The target is a bacterial phosphohydrolase.

Target sequence: MVSLNNTSGIINTFMGLEFNLFRPTPDMIDIRDIARGLAFKGRWAGQTPQYFSIAQHSVLVADLITNGQPGNIKLALAGLLHDAAESYLGDMITPLKKALPQFSVIEENILKAVFDNFKLPMHLMREVKPYDRKSLEMEFGAFYGTESLFPQLNPEDAYEFFLETFDTLWNGAF

Starting minibinder: MVEDVRKAMEALERNKNKLLSPPSEELQAAYEKVMAEGEQLMKEMPGMSERKQKLALQRIKFALLEVLTDLEEEDREKNQ

Backbone model:
Amino acid sequence: MVSLNNTSGIINTFMGLEFNLFRPTPDMIDIRDIARGLAFKGRWAGQTPQYFSIAQHSVLVADLITNGQPGNIKLALAGLLHDAAESYLGDMITPLKKALPQFSVIEENILKAVFDNFKLPMHLMREVKPYDRKSLEMEFGAFYGTESLFPQLNPEDAYEFFLETFDTLWNGAF
Amino acid sequence: MVEDVRKAMEALERNKNKLLSPPSEELQAAYEKVMAEGEQLMKEMPGMSERKQKLALQRIKFALLEVLTDLEEEDREKNQ
């Protein structure tokens, strides 16, 4: 197989970059592309009572880490970025991921390129996981509990929320 | 947008008052801390731009929701 997939995996991003889904490198990463893709995609396959984006979820995870381990700024940044591959790939449901193991490899390679670009070791993902699980519980309670606590933010504001959180954590870590 | 912070704080208080058991000392302290943070935010908000107010409201709602989630989980565990 000589030119198996060079041209089929290239997409154009919000910032006008060429991104290679199958051979991602750190130099292809811009935080504004990540923020845009996460802010304009709904969590829970969009089935929440009001719009709740992957960007808002990402900030929630970062905030939980900041509260739970104050001063571990790199872990909070890893929490903010833990779903960054979904900005490029979209969300794929678990039964389909299990039927297509190459999807998980592609997803991990993209996340590795993101983490490398922002100087974050991938092993932080293990430490993010408990906070990601807690965020799910909080989201469920908010969606089906008191509407006064429901975190409502439109996609444009969620984009800015994500970027301001990134800037704060980045400047604190580096 | 101060009113939105106040309503969120009142929602946490109402839900705390529905608990079957008193909170642990740790969660009572966390409740008092987040309520104090909400009060401080209400004082600071008039000096913020509208965009800053929106983002601060979201961040305080996350904090209030974390405390509520912890309170309800502990209450369920005590009353199973």
């Amino acid at each position: 197989m000589v030119s198996l997939n060079n041209t089929s995996g290239i997409i154009n991003t919000f910032m006008g970059l060429e991104f290679n889904l199958f051979r991602p490198t750190p130099d292809m990463i811009d935080i504004r592309d990540i923020a845009r893709g996460l802010a304009f995609k709904g969590r829970w396959a969009g089935q929440t009572p009001q719009y709740f984006s992957i960007a808002q979820h990402s900030v929630l995870v970062a905030d939980l880490i900041t509260n739970g381990q104050p001063g571990n700024i790199k872990l909070a940044l890893a929490g903010l970025l833990h779903d960054a591959a979904e900005s490029y790939l979209g969300d794929m449901i678990t039964p389909l991921k299990k039927a297509l193991p190459q999807f998980s490899v592609i997803e991990e390679n993209i996340l590795k390129a993101v983490f490398d670009n922002f100087k974050l070791p991938m092993h932080l993902m293990r430490e993010v996981k408990p906070y990601d699980r807690k965020s799910l519980e909080m989201e469920f309670g908010a969606f089906y509990g008191t509407e006064s606590l429901f975190p409502q933010l439109n996609p444009e504001d969620a984009y800015e929320f994500f970027l301001e959180t990134f800037d704060t954590l980045w400047n604190g870590a580096f | 947008m101060v009113e939105d912070v106040r309503k969120a704080m009142e929602a946490l208080e109402r839900n705390k008052n529905k608990l079957l058991s008193p909170p642990s000392e740790e969660l009572q302290a966390a409740y008092e801390k987040v309520m104090a943070e909400g009060e401080q935010l209400m004082k600071e908000m008039p000096g913020m731009s509208e965009r800053k107010q929106k983002l601060a409201l979201q961040r305080i709602k996350f904090a209030l929701l974390e405390v509520l989630t912890d309170l309800e989980e502990e209450d369920r565990e005590k009353n199973q």

Computation, not experiment, supplied every structure and every verdict on whether binding rose, fell or held steady.

Round 1 applied Ala11Glu/Lys61Tyr to the binder. Ala11, in helix 1, had grazed the target's Thr146 and Ser148, while Lys61, in helix 3, had hydrogen-bonded to the backbone of Ser148 and Phe150. The result was a predicted gain, and the variant became the working design. Glu11 hydrogen-bonded to the Ser148 backbone despite the nearby negative charge of Glu147. Tyr61 lay against Leu149, Phe150 and Pro151, a hydrophobic stretch of loop that plausibly suited an aromatic ring.

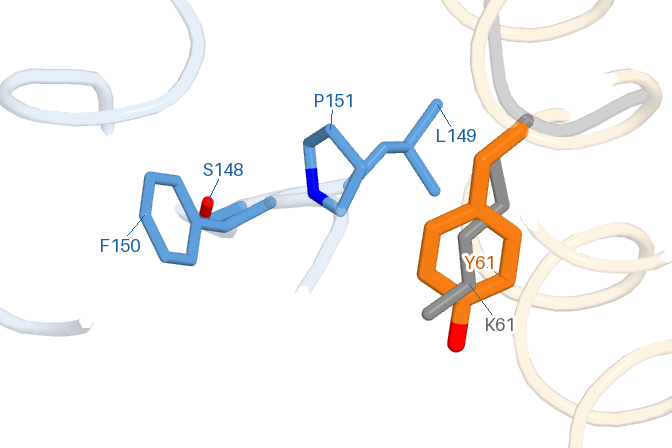
Lys61Tyr, with the old side chain gray, the new one orange, and the target's Ser148, Leu149, Phe150 and Pro151 blue. Dashes in these pictures mark polar contacts in a single prediction; the description keeps to bonds found in a majority of the models.

Round 2 tried Leu64Ile/Leu65Asn in helix 3. The binder's Leu64 had no steady partner, whereas Leu65 rested on the target's Met138 and Leu149. The modelled interaction became much weaker, so the working design stood. Ile64 only brushed Leu149, and Asn65 shifted to Phe150. A polar amide was probably a poor cover for this greasy patch.

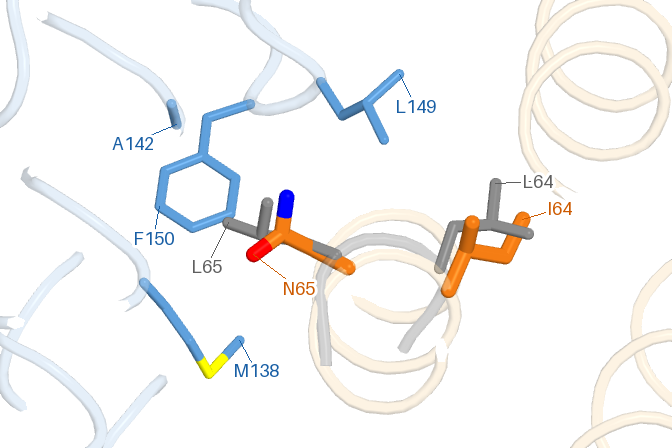
Leu64Ile/Leu65Asn near target Met138, Leu149 and Phe150.

In round 3, Glu11Ser/Arg14Phe/Leu65Arg replaced the binder's loop-binding glutamate, an arginine paired with target Glu147, and the same leucine. The variant underperformed in silico and was dropped. Ser11 barely reached Glu147, Phe14 found no partner, and Arg65 moved to Gly141 and Ala142. Losing either the salt bridge or the Met138 packing could have been responsible.

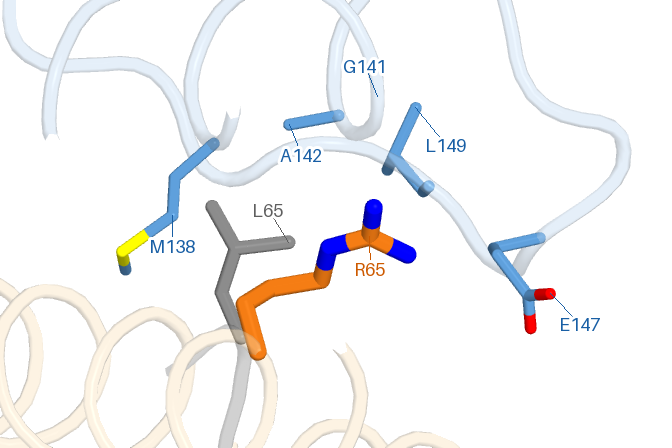
Leu65Arg near target Met138, Gly141 and Ala142.

Round 4 introduced Lys54His/Phe62Lys in helix 3. Lys54 had formed a salt bridge with target Asp157, and Phe62 had nestled among target Phe52, Val59, Leu60 and Phe161. A large predicted loss ruled the pair out. The binder could not be placed reliably, but putting a charge into that hydrophobic site was a likely cause.

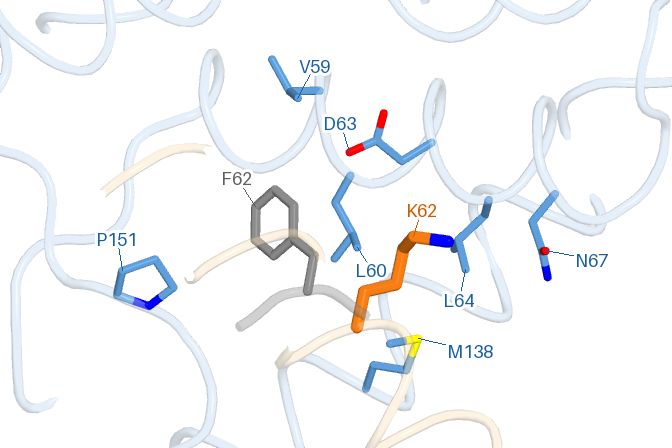
Phe62Lys near target Val59, Leu60 and Asp63.

Round 5 brought Ala29Lys/Lys52Gln/Leu55Phe. Ala29, in helix 2, had no steady target contact. In helix 3, Lys52 skimmed target Glu164, and Leu55 lay on Leu153, Glu160, Phe161 and Glu164. This variant outperformed the working design in silico and replaced it. Lys29 and Gln52 made no lasting contacts, while Phe55 kept the leucine's partners and added Asp157. Broader coverage by the ring was a plausible explanation, though it was not tested alone.

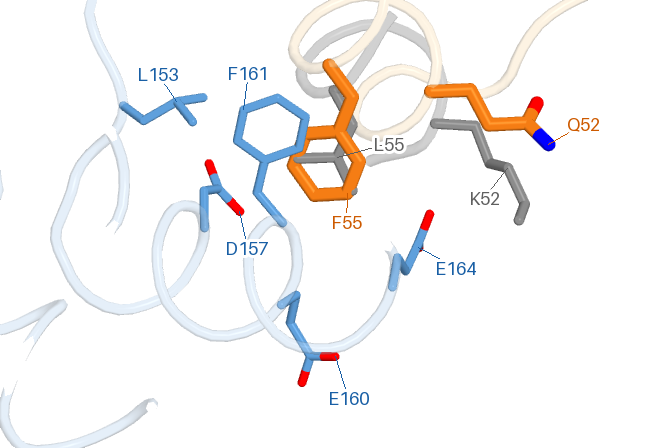
Lys52Gln/Leu55Phe near target Leu153, Asp157, Phe161 and Glu164.

Round 6 tested Arg14Tyr/Leu65Glu. Arg14 now only grazed target Glu147, and Leu65 sat on Met138 and Ala142. The pair was predicted to be very harmful and was discarded. Tyr14 had no partner, and Glu65 retained Met138 but lost Ala142. A carboxylate presumably fitted badly on this nonpolar surface.

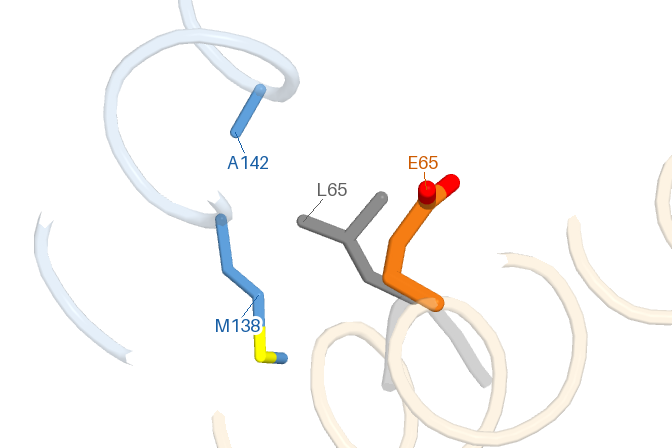
Leu65Glu near target Met138 and Ala142.

Round 7 combined Leu65Ala/Glu66Tyr/Asp70Glu, all in helix 3. Next to Leu65, Glu66 had packed on the target's Leu64 and Met138 and hydrogen-bonded to Asn67, and both Glu66 and Asp70 had paired with Lys134. The modelled interaction weakened, and nothing was kept. Ala65 scarcely reached Met138, Tyr66 lay along target Leu64, Asn67 and Gly68, and Glu70 only brushed Lys134. Reduced packing and the lost salt bridges probably both mattered.

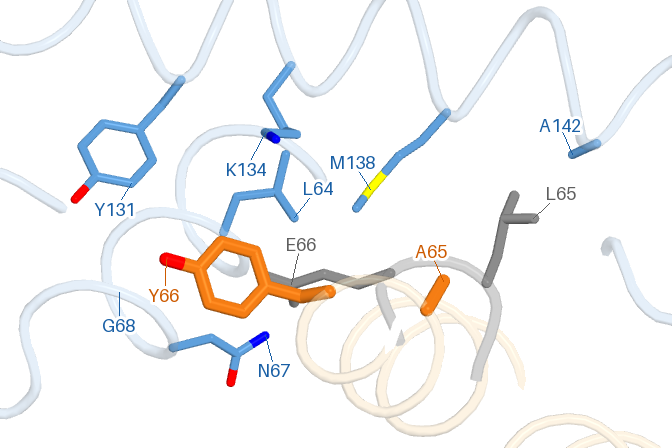
Leu65Ala/Glu66Tyr near target Asn67, Lys134 and Met138.

Arg14Met/Phe62Arg followed in round 8, altering the lightly engaged arginine and a ring then resting on target Leu60 and Phe150. It underperformed badly in silico and was set aside. Met14 made no steady contact, and Arg62 touched Leu60 and Asp63 but left Phe150. Even with an acid nearby, a charged side chain seemed a poor substitute for the ring.

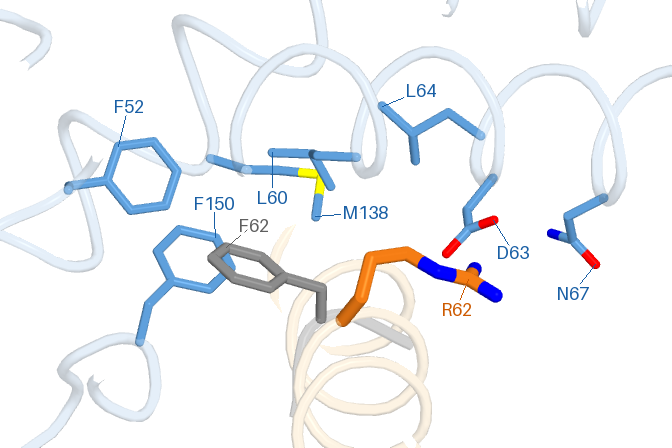
Phe62Arg near target Leu60, Asp63 and Phe150.

Round 9 made Lys7Phe/Arg59Met/Phe62Pro. Lys7, in helix 1, had no steady partner. Arg59, a turn from Phe62 in helix 3, had paired with target Asp63, packed on Phe161 and hydrogen-bonded to Thr165. The predicted loss was large, and the working design stayed. No dependable pose emerged. Methionine could not supply the arginine's charge, and proline probably distorted the helix as well as removing the ring.

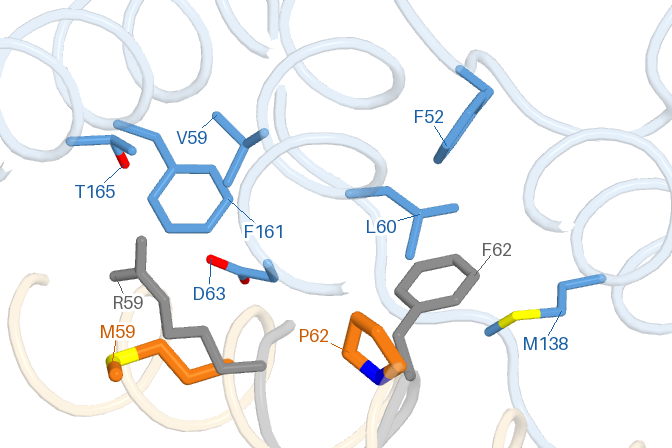
Arg59Met/Phe62Pro, laid onto the earlier design's pose, near target Leu60, Asp63, Phe161 and Thr165.

In round 10, Phe55Pro/Glu66Asp changed the ring lying on target Phe161 and the acid linked to Asn67 and Lys134. The modelled interaction was far weaker, and the variant was rejected. Its placement was uncertain, although another proline within helix 3 and a shorter reach for the acid were both plausible liabilities.

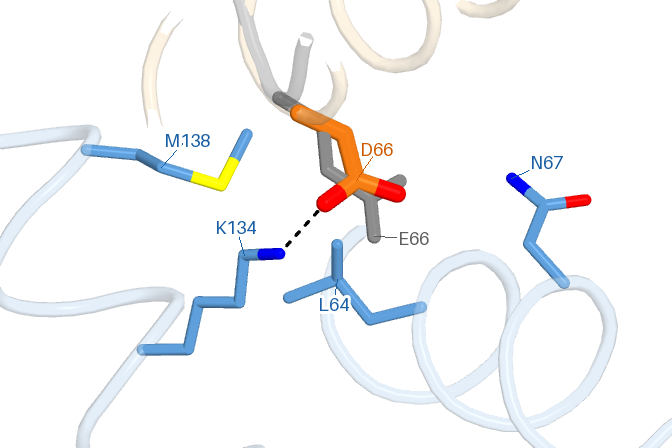
Glu66Asp near target Asn67, Lys134 and Met138.

Round 11 examined Arg51Phe/Gln58Lys/Phe62Leu in helix 3. Arg51 had paired with target Asp157, and Phe62 still lay on Leu60 and Phe150. Gln58 had hydrogen-bonded to Gln56 and the Pro151 backbone while packing on Leu153 and Phe161. The set was predicted to be highly harmful and was abandoned. Without a trustworthy pose, the effects of removing a salt bridge, an amide and a ring could not be separated.

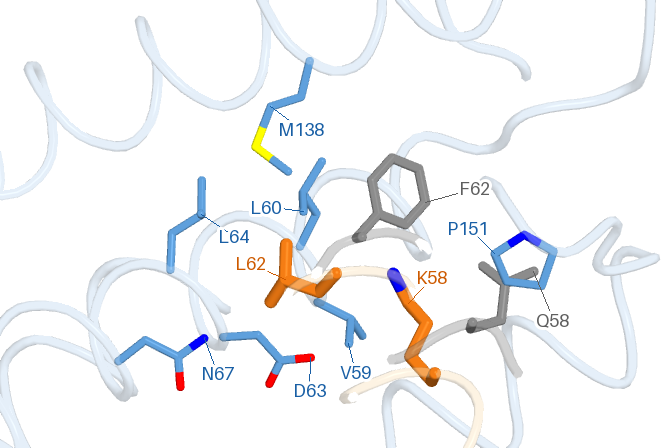
Gln58Lys/Phe62Leu near target Val59, Leu60 and Pro151.

Round 12 tried Glu11Ala/Met42Lys. Glu11 had hydrogen-bonded to target Glu147 and Ser148, and Met42, in helix 2, had no steady contact. The pair was predicted to be harmless but no better, so it was not adopted. Ala11 merely packed on Glu147, and Lys42 had no partner. The glutamate's hydrogen bonds thus looked dispensable, suggesting that Tyr61 had contributed more in round 1.

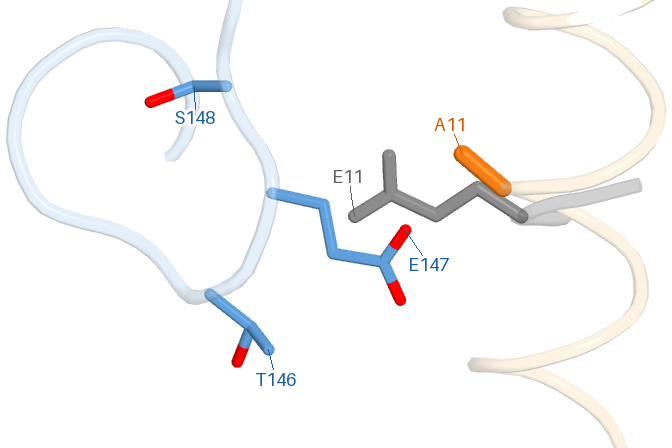
Glu11Ala near target Thr146, Glu147 and Ser148.

Round 13 used Glu11Lys/Gln58Leu/Phe62Met, replacing that glutamate, the amide bonded to target Gln56 and Pro151, and the ring on Leu60 and Phe150. A steep predicted loss left the working design in place. Lys11 gained a salt bridge with Glu147, but Leu58 packed without hydrogen bonds and Met62 lost Phe150. Hydrophobicity alone was apparently insufficient at one or both of the helix 3 sites.

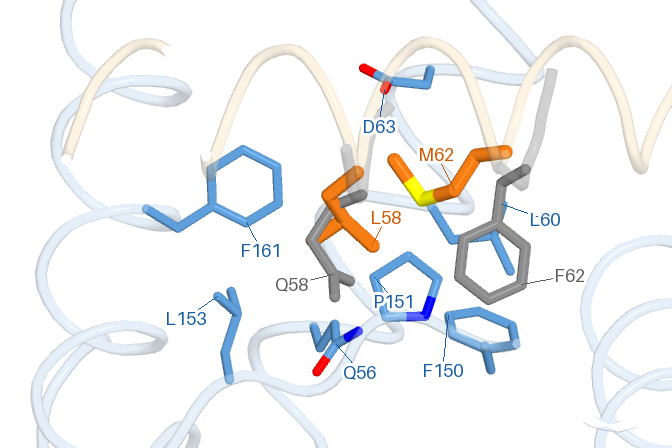
Gln58Leu/Phe62Met near target Gln56, Leu60, Phe150 and Pro151.

Round 14 introduced Asp4Ser/Phe55Tyr/Leu65Tyr. Asp4, in helix 1, had no steady partner, Phe55 covered the patch around target Phe161, and Leu65 touched Met138 and Ala142. The variant underperformed severely in silico and was dropped. Ser4 grazed Leu149, Tyr55 added hydrogen bonds to the Asp157 and Phe161 backbone, and Tyr65 traded Ala142 for Gly141. Gln58 lost its hydrogen bond to Pro151, so the bulkier residues may have nudged the helix.

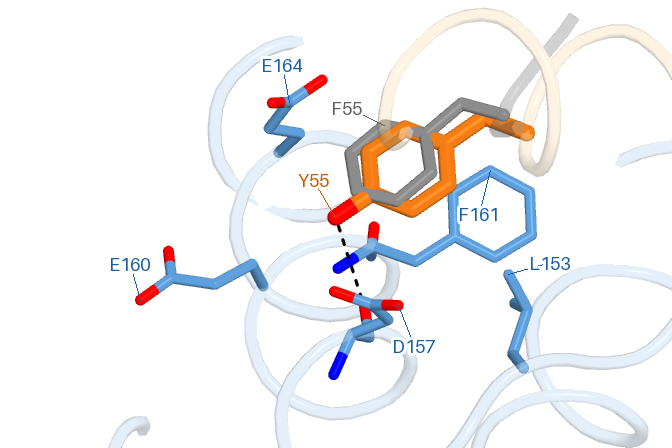
Phe55Tyr near target Asp157, Phe161 and Glu164.

Round 15 applied Phe55Tyr/Arg59Lys/Leu65Phe to the same ring and leucine, and to the arginine linking target Asp63 and Thr165. The modelled interaction weakened sharply, and the mutations were not retained. Tyr55 lost Leu153 and Asp157, Lys59 kept the salt bridge but not Thr165, and Phe65 added Leu149. The Gln58 bond to Pro151 vanished again, hinting that even conservative swaps disturbed the fit.

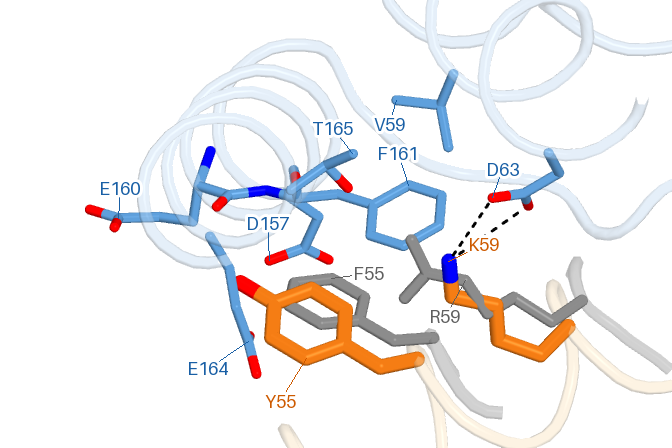
Phe55Tyr/Arg59Lys near target Asp63, Phe161 and Thr165.

In round 16, Glu11Tyr/Phe55Lys/Arg59Tyr replaced the glutamate at target Ser148 and the ring and arginine that shared Phe161. The combination was predicted to be strongly harmful and went no further. Tyr11 packed on Leu149, Lys55 paired with Glu164 but covered less surface, and Tyr59 lost the polar links to Asp63 and Thr165. The new salt bridge apparently could not offset those losses.

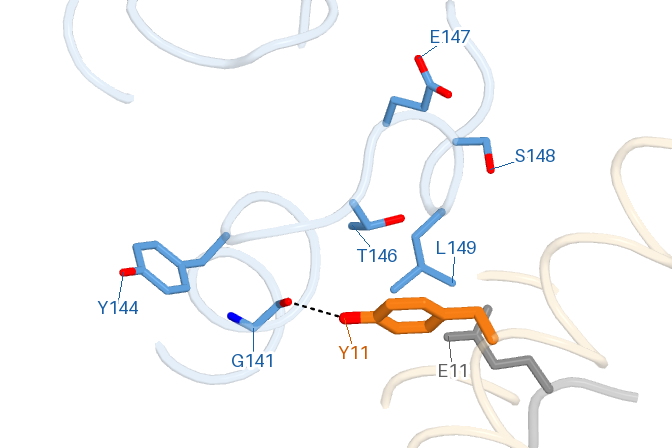
Glu11Tyr near target Glu147, Ser148 and Leu149.

Round 17 tested Arg51Tyr/Gln58Phe/Tyr61Thr. Arg51 had paired with target Asp157, Gln58 had bonded to Gln56 and Pro151, and Tyr61 had packed on Phe150 and Pro151 while hydrogen-bonding to Ser148. The outcome was a large predicted loss, and the variant was discarded. Tyr51 hydrogen-bonded to Glu160 in place of the salt bridge, Phe58 offered only packing, and Thr61 lost Ser148 and Phe150. Any of these could have contributed.

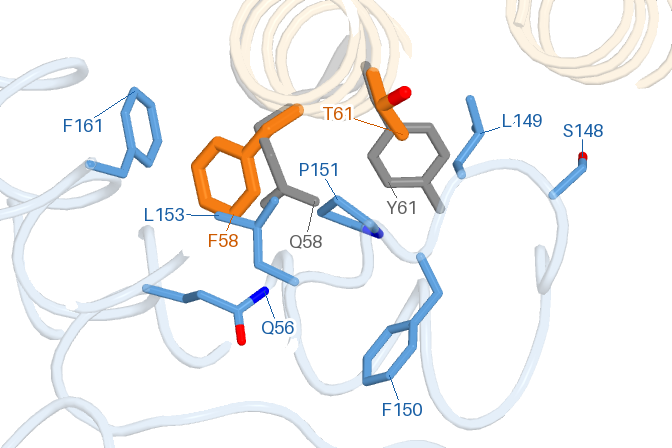
Gln58Phe/Tyr61Thr near target Gln56, Ser148, Phe150 and Pro151.

The best design was that of round 5, carrying Ala11Glu/Ala29Lys/Lys52Gln/Leu55Phe/Lys61Tyr. It far outperformed the starting binder in silico, and its interface was predicted with confidence.

Final sequence: MVEDVRKAMEELERNKNKLLSPPSEELQKAYEKVMAEGEQLMKEMPGMSERQQKFALQRIYFALLEVLTDLEEEDREKNQ

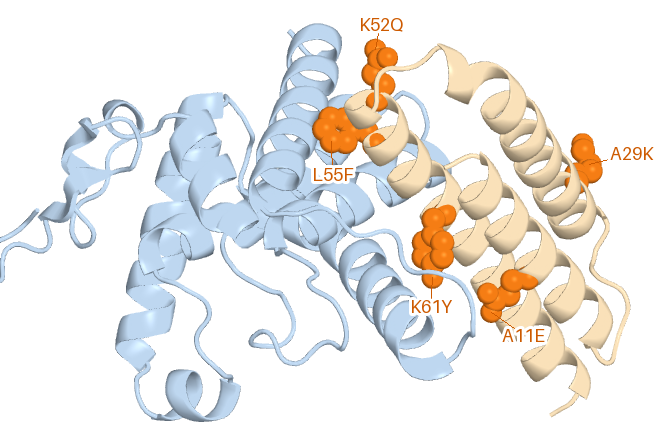
The final complex, with the target pale blue, the binder pale orange and side chains differing from the start as orange spheres.

Although mutations were always tested in groups, the predictions favored an interface carried by the binder's helix 3. Its hydrophobic face had Phe55 on target Leu153 and Phe161, Tyr61 on Phe150 and Pro151, Phe62 on Leu60 and Phe150, and a medium-sized aliphatic side chain, Leu65, on Met138 and Ala142. Around these, the models preferred an amide at binder position 58 for target Gln56 and Pro151, arginine at 59 for Asp63 and Thr165, bases at 51 and 54 for Asp157, and acids at 66 and 70 for Lys134. Position 11 appeared to accept either glutamate or alanine. The predictions disfavored variants that put proline in helix 3, placed charges on its hydrophobic face, traded polar anchors for packing alone, or replaced Phe62 or Leu65, even with other hydrophobic residues.